# Designing a minibinder against HlyU

The target is the transcriptional activator HlyU from Pseudomonadota.

Target sequence: MEMINAIEALGALAQETRLEIFRTLVRAHSPNADEAGLPAGGLAEQLGVAAPTLSFHLKELTRAGLVSARRDGRSIIYTANLGGMRALADYLLEDCCQGACAPALEETGT

Starting binder sequence: MNDPIVEGKAKLLAILIEALDRRKAKKPFSEKEKKKALKRADRILNNSIKRTDKKYGDSKYGRGGKRLLRLIFLITKAML

Modelled complex:
Amino acid sequence: MEMINAIEALGALAQETRLEIFRTLVRAHSPNADEAGLPAGGLAEQLGVAAPTLSFHLKELTRAGLVSARRDGRSIIYTANLGGMRALADYLLEDCCQGACAPALEETGT
Amino acid sequence: MNDPIVEGKAKLLAILIEALDRRKAKKPFSEKEKKKALKRADRILNNSIKRTDKKYGDSKYGRGGKRLLRLIFLITKAML
């Protein structure tokens, strides 16, 4: 995972509503992919968020690689992208464990 | 590292990664395990905040570090 993608993912989670959406989708996650996730209507109802606001936040989370969408008949089902979250966590830990904690700074490039 | 921000980040991420690995292995944390992990994460966060305040005071670096630690804590909690 590149540093710019990690910054985008952290930024996407650094907003109260988006973090609540993500937590709700993690709680709705299942090892059985057919049972994982929630439709937008279910999310809007559970969170008490207006549909346009939810749509905007879901787009931001999807763009950041933290949420995935799949078609299930006439519905679109949103799921937490645990692989994307693991990539973010691995990036943050690897950067920390290298001791420098100065990824992509020019001093390492020269 | 002696930096409480770096140490706190690493400890919280270890919990987050364990939670993710458990879900991937189809052995998600039980409710008892979630409560225990949350208590540990909370102690890590509180200790890291106190140490950051002691070492850096009200500096820009200290404030930014605490904000990052709190975000990682909230993400970790969301994954439990």

Every verdict on binding here comes from a computed assessment of predicted structures, with nothing measured experimentally.

## Helix 3 and the target's N-terminal region

The starting design is the first baseline, and its Leu71, in helix 3, rests against target Leu10 and Ala14. What does Leu71Ile do?

It is predicted to impair binding severely. Ile71 only grazes target Leu10, while elsewhere binder Leu20 loses target Leu82 and binder Arg23 gains target Val26. Branching nearer the backbone probably spoils the fit at position 71.

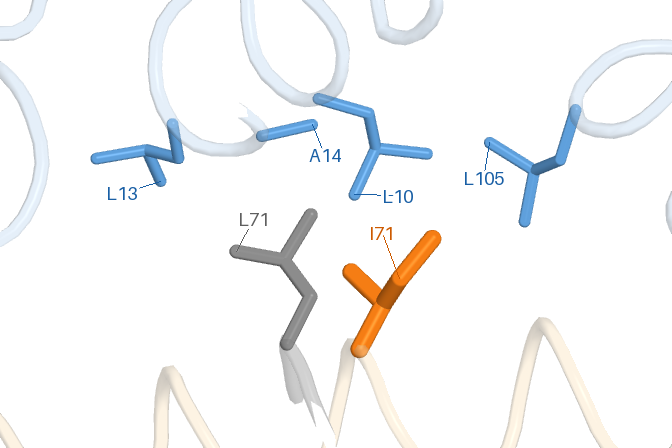
Leu71Ile near target Leu10, Leu13 and Ala14, with the old side chain gray, the new one orange and target residues blue. In every panel, a dashed line is a polar contact in that particular model; some don't hold up in repeat predictions, and the text doesn't count them.

How does Leu71Phe fare at the same contact with target Leu10 and Ala14?

Predicted binding is impaired. Phe71 keeps both partners and adds target Leu13, and binder Lys9 gains a hydrogen bond to the backbone of target Leu92. These gains do not explain the decline, though a rigid ring may fit less comfortably than leucine.

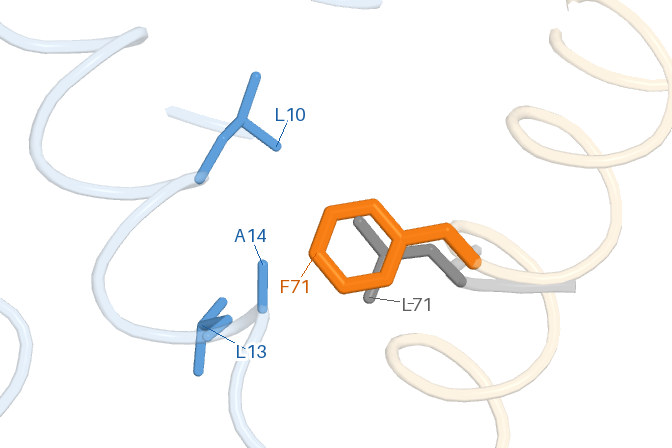
Leu71Phe beside target Leu10, Leu13 and Ala14.

## The contact faces of helices 1 and 3

In helix 1, binder Ala10 brushes target Leu93 and Cys96, while binder Leu13 nestles among target Ala89, Leu92 and Leu93. What follows from Ala10Trp/Leu13Met?

The pair is predicted to impair binding greatly, and the binder cannot be placed reliably. Tryptophan may crowd the interface, but the two effects cannot be separated.

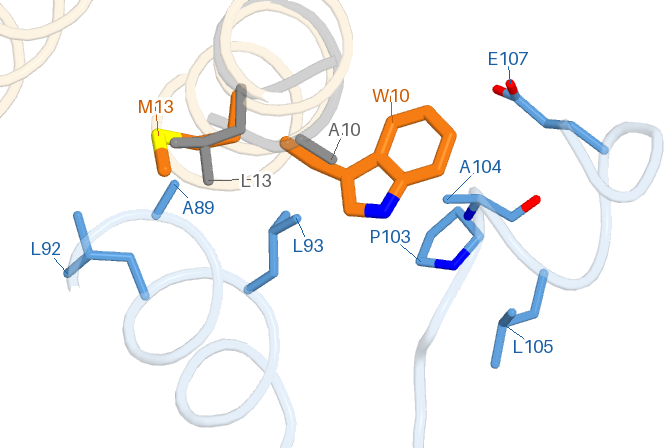
Ala10Trp/Leu13Met with target residues including Ala89, Leu92 and Leu93.

Binder Leu71 meets target Leu10 and Ala14, and binder Ala78, further along helix 3, meets target Arg23. What about Leu71Phe/Ala78Trp?

A large impairment of binding is predicted, with no trustworthy model of the complex. Leu71Phe alone costs less, suggesting that tryptophan adds a problem, perhaps through its bulk.

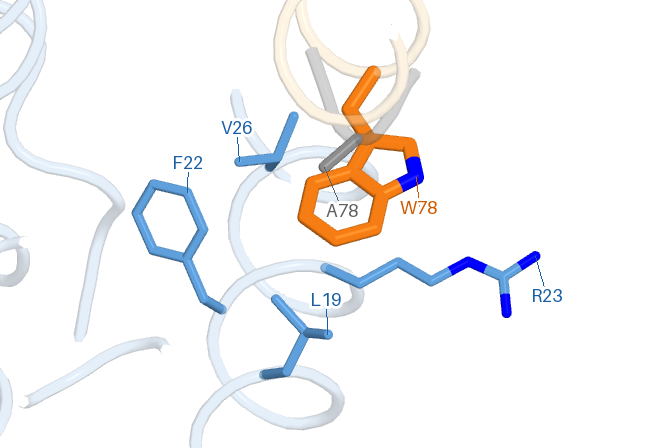
Ala78Trp among target Leu19, Phe22, Arg23 and Val26.

Binder Leu20, in helix 1, lies against target Leu82, Met85 and Arg86. How does Leu20Phe compare with the baseline?

This mutation is predicted to impair binding sharply. The arrangement of the chains becomes uncertain, so no new contacts can be read. The site plausibly lacks room for a ring.

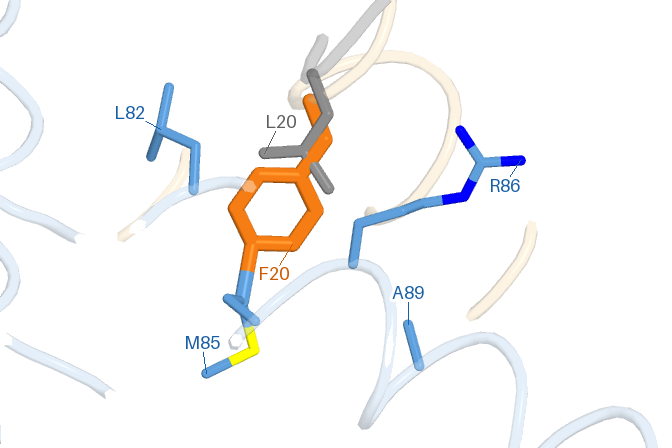
Leu20Phe facing target Leu82, Met85, Arg86 and Ala89.

What happens when Ala10Leu enlarges the binder residue that skims target Leu93 and Cys96?

The expected result is impaired binding. Binder Leu10 now sits against target Cys96, and binder Ile72 against target Leu92. The added contacts leave the loss unexplained, although a small residue may let the helices settle together better.

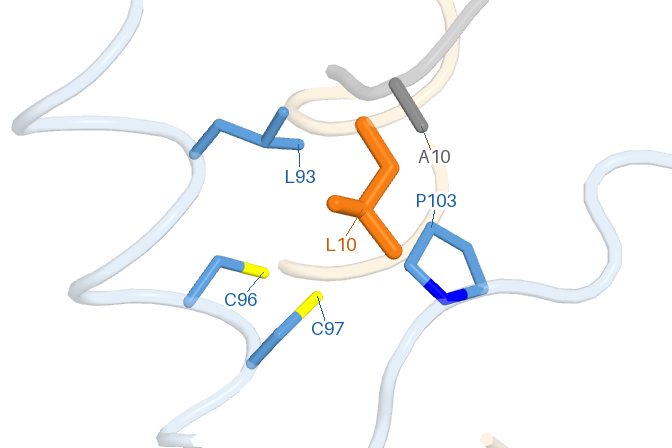
Ala10Leu near target Leu93, Cys96 and Cys97.

Ala10Trp/Leu20Phe alters both the light contact with target Leu93 and Cys96 and the packing against target Leu82, Met85 and Arg86. What is the result?

Binding is predicted to be heavily impaired, and no dependable placement emerges. Leu20Phe does this alone, so tryptophan's share is unknown.

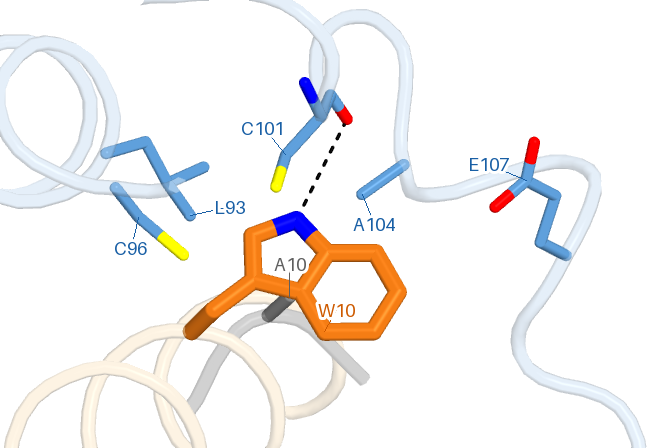
Ala10Trp with target residues including Leu93 and Cys96.

Binder Asp21, in helix 1, forms a salt bridge with target Arg86. What is the effect of Asp21Ile?

It is predicted to impair binding drastically, leaving the complex poorly defined. Isoleucine cannot pair with arginine's positive charge, which suggests that the salt bridge helps anchor the helix.

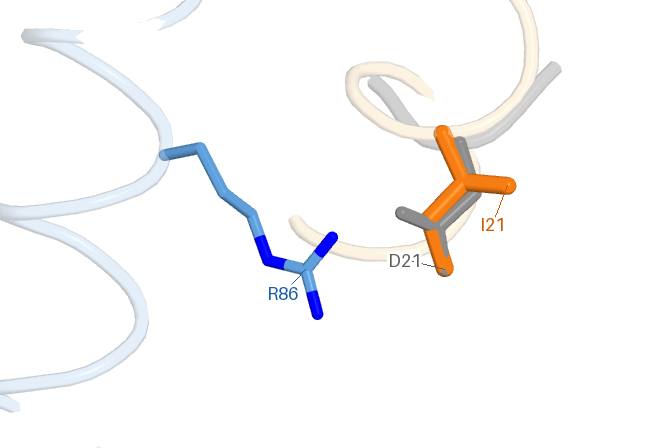
Asp21Ile beside target Arg86, with the variant laid onto the baseline's pose.

In helix 1, binder Ile17 touches target Arg86, Ala89 and Leu93, and binder Arg23 touches target Leu82. How does Ile17Leu/Arg23Lys perform?

Predicted binding is essentially unchanged, so the baseline stays. Leu17 lacks the Leu93 contact, while Lys23 keeps Leu82 and adds packing and a backbone hydrogen bond with target Val26. The binder shifts: its Leu16 trades target Ala89 for Met85, and its Lys9 and Leu20 lose target Cys96 and Leu82, respectively. Gains and losses may cancel.

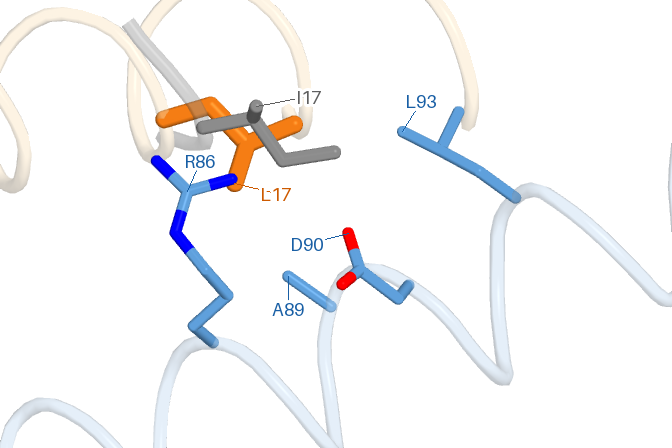
Ile17Leu among target Arg86, Ala89, Asp90 and Leu93.

Binder Ala10 lies at the edge of target Leu93 and Cys96, and binder Ala78 against target Arg23. What does Ala10Trp/Ala78Arg bring?

The prediction is much impaired binding, without a reliable docking arrangement. Crowding or repulsion between the arginines could contribute, but neither mutation is tested alone.

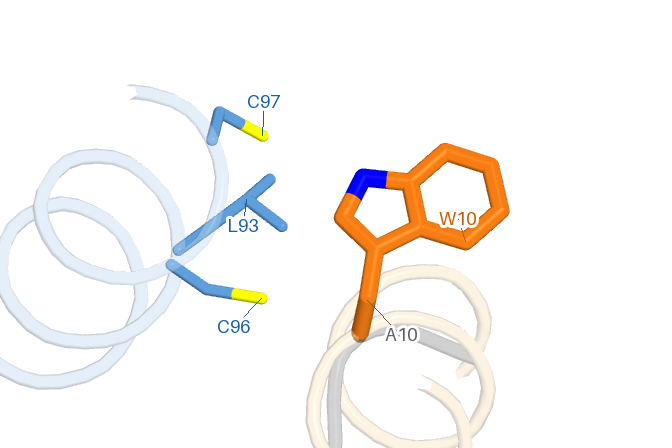
Ala10Trp near target Leu93, Cys96 and Cys97, with the variant superimposed on the baseline's pose.

## Helix 1 around target Leu82 and Arg86

Binder Lys24, late in helix 1, has no consistent partner on the target. What comes of Lys24Met?

It is predicted to improve binding and joins the baseline. Met24 lies against target Leu82 and Arg86. The binder shifts, its Leu20 and Arg23 both leaving Leu82 and the latter reaching target Val26. Methionine probably extends the hydrophobic face while removing a positive charge near Arg86.

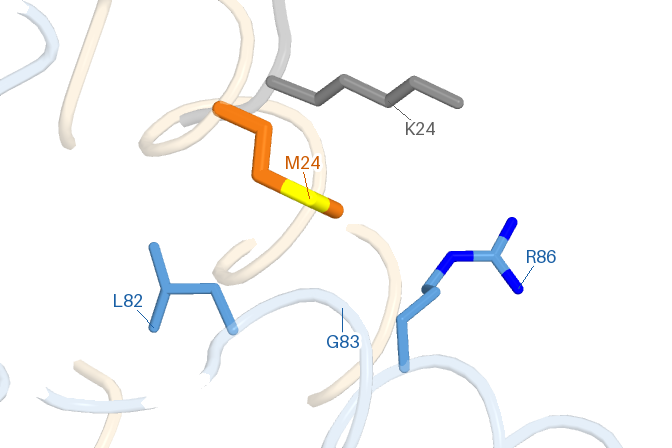
Lys24Met beside target Leu82, Gly83 and Arg86.

Binder Leu20 now contacts target Met85 and Arg86, and binder Asp21 still pairs with Arg86. Where does Leu20Phe/Asp21Trp stand?

Modelled binding is severely impaired, and the binder's position is uncertain. The variant likely combines two problems suggested earlier: a ring at position 20 and a missing salt bridge.

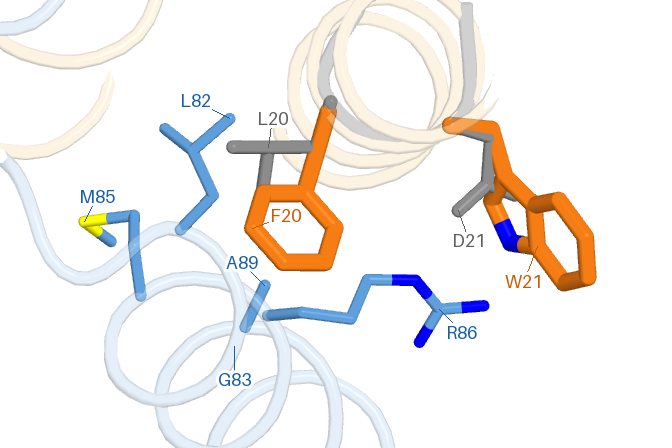
Leu20Phe/Asp21Trp near target Leu82, Met85 and Arg86, with the variant laid onto the baseline's pose.

## The hydrophobic middle of the interface

In helix 3, binder Leu71 covers target Leu10 and Ala14, and binder Ile75 covers target Leu13 and Met85. What does Leu71Thr/Ile75Val do?

Together the mutations are predicted to impair binding greatly. Both residues keep their partners, so the contacts offer no explanation. Smaller side chains, one of them polar, may fill this nonpolar patch less well.

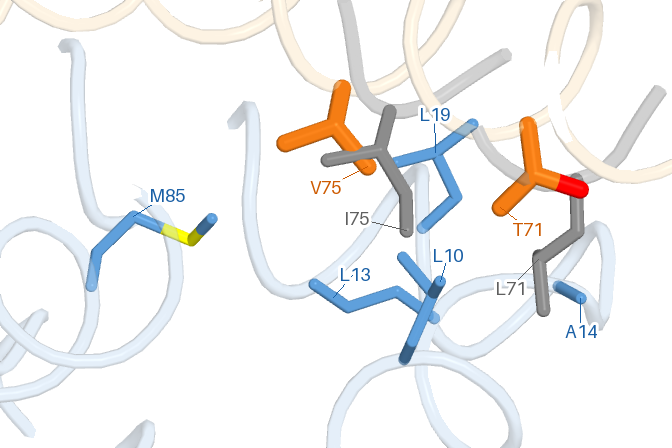
Leu71Thr/Ile75Val with target Leu10, Leu13, Ala14 and Met85.

Binder Leu13 sits among target Ala89, Leu92 and Leu93. How does the design respond to Leu13Asn?

A steep impairment of binding is predicted. Asn13 keeps those neighbors and hydrogen-bonds to the Ala89 backbone, while binder Leu16, Asp21 and Ile72 gain packing with target Met85, Arg86 and Leu92, respectively. Burying a polar amide among nonpolar residues probably costs more than these contacts repay.

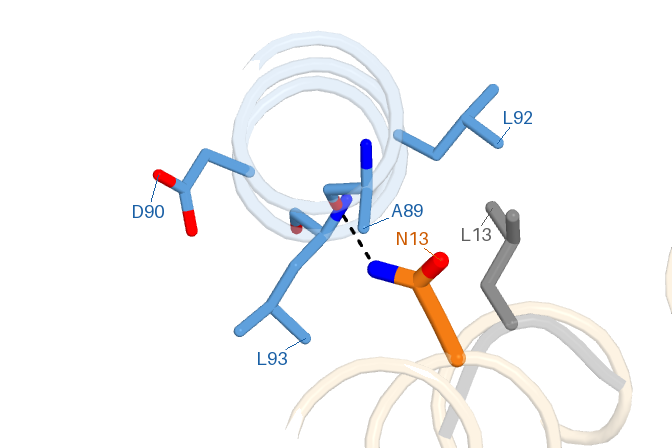
Leu13Asn among target Ala89, Asp90, Leu92 and Leu93.

Binder Ile5, early in helix 1, makes no lasting target contact, whereas binder Leu20 meets target Met85 and Arg86. What about Ile5Phe/Leu20Ile?

This variant is predicted to improve binding, and both mutations are carried forward. Phe5 also lacks a regular partner, and Ile20 keeps Met85 and Arg86. Binder Leu68 gains packing with target Leu10, and binder Met79 with target Leu82 and Met85. Helix 3 may seat better, though this variant alone cannot credit either mutation.

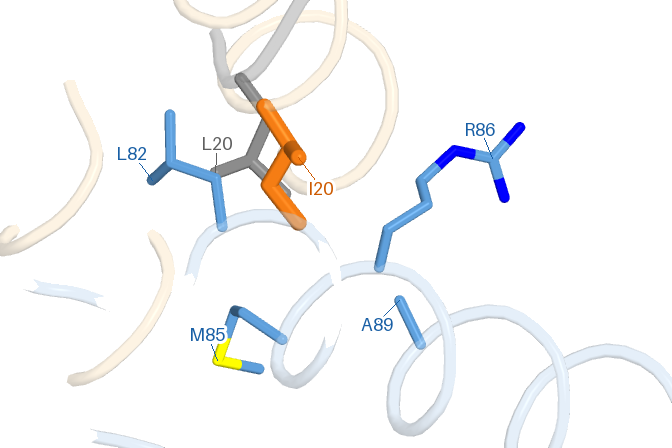
Leu20Ile facing target Leu82, Met85, Arg86 and Ala89.

Binder Leu16, in helix 1, leans on target Ala89. What follows from Leu16Phe?

The mutation is predicted to impair binding. Phe16 adds target Met85, but the binder shifts, its Ile75 losing Met85 and its Met79 losing target Leu82. The ring seems to gain its contact at the expense of helix 3.

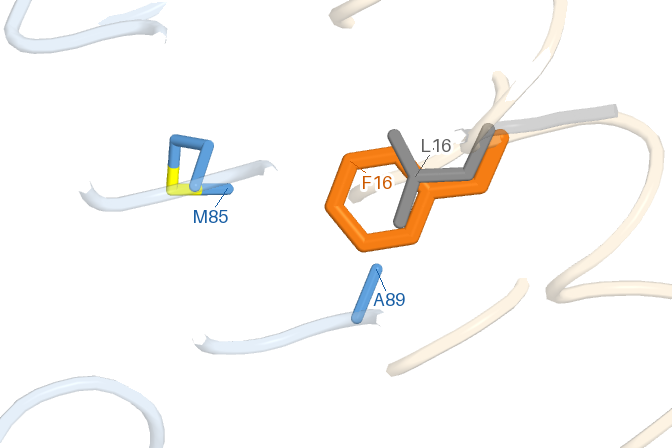
Leu16Phe beside target Met85 and Ala89.

Binder Ile72, in helix 3, makes glancing contact with target Leu92. How does Ile72Val compare?

Predicted binding holds about level, and the baseline keeps isoleucine. Val72 grazes Leu92 too, so the missing carbon probably contributes little.

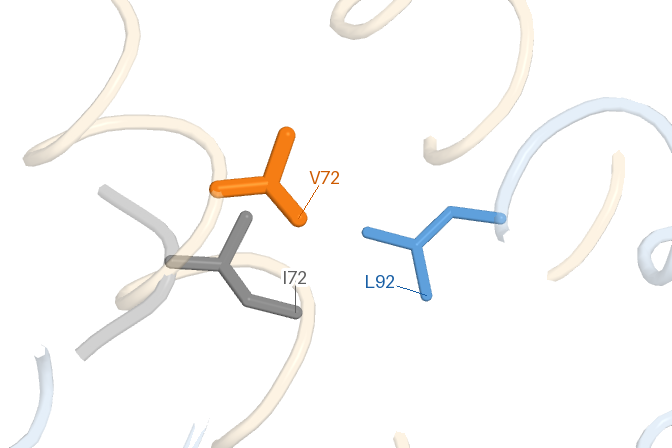
Ile72Val next to target Leu92.

## Helix 1 and its adjoining loop

Binder Lys26, in the loop after helix 1, rests on target Pro31, also in a loop. What is the effect of Lys26Gly?

Improved binding is predicted, making this the baseline. Gly26 scarcely reaches Pro31, so contacts do not account for the gain. Glycine may allow a more relaxed turn.

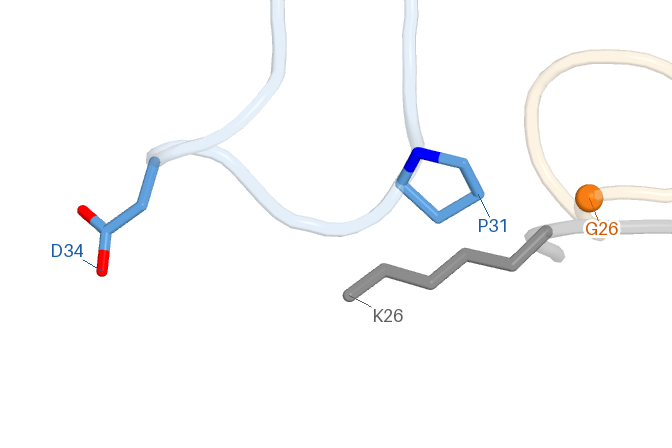
Lys26Gly near target Pro31 and Asp34.

Binder Ile20 lies against target Met85 and Arg86. What happens when Ile20Leu restores the starting residue?

The reversal is predicted to impair binding, so isoleucine stays. Binder Leu20 and Arg23 gain target Leu82, and binder Met24 gains target Arg86, but binder Met79 loses target Met85. This isolates a preference for isoleucine, perhaps because its shape preserves that methionine pairing.

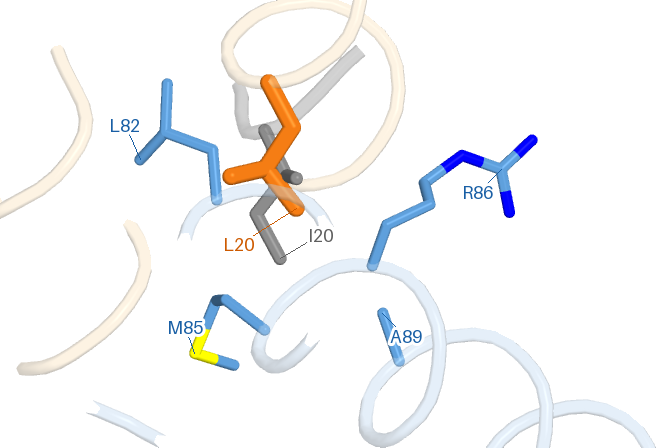
Ile20Leu with target Leu82, Met85, Arg86 and Ala89.

## The whole interface

The best design carries Ile5Phe/Leu20Ile/Lys24Met/Lys26Gly. Its interface is confidently modelled, and the mutations together are predicted to improve binding greatly over the start.

Final binder sequence: MNDPFVEGKAKLLAILIEAIDRRMAGKPFSEKEKKKALKRADRILNNSIKRTDKKYGDSKYGRGGKRLLRLIFLITKAML

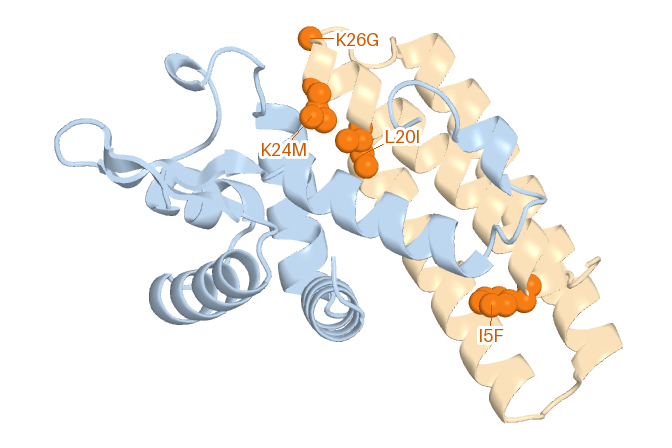
The final complex, with the target pale blue, the binder pale orange and the Ile5Phe/Leu20Ile/Lys24Met/Lys26Gly side chains as orange spheres.

The predictions favor a largely aliphatic face on two binder helices. On helix 1, Leu13, Leu16, Ile17, Ile20 and Met24 cover the target stretch from Leu82 to Leu93, with acidic Asp21 paired to target Arg86. On helix 3, leucine is the preferred residue tried at position 71, facing target Leu10 and Ala14. Binder Ile75 and Met79 share target Met85, and small Ala78 fits against target Arg23. Glycine is favored over lysine at binder position 26, while position 72 accepts isoleucine or valine.

In the binder, the predictions argue against enlarging Ala10, placing phenylalanine at 16, 20 or 71, burying a polar group at 13, or removing the charge at 21. Bulk at 78 also looks unfavorable, though it appears only in paired mutations. Throughout, matching shape and chemistry seems to matter more than adding contacts.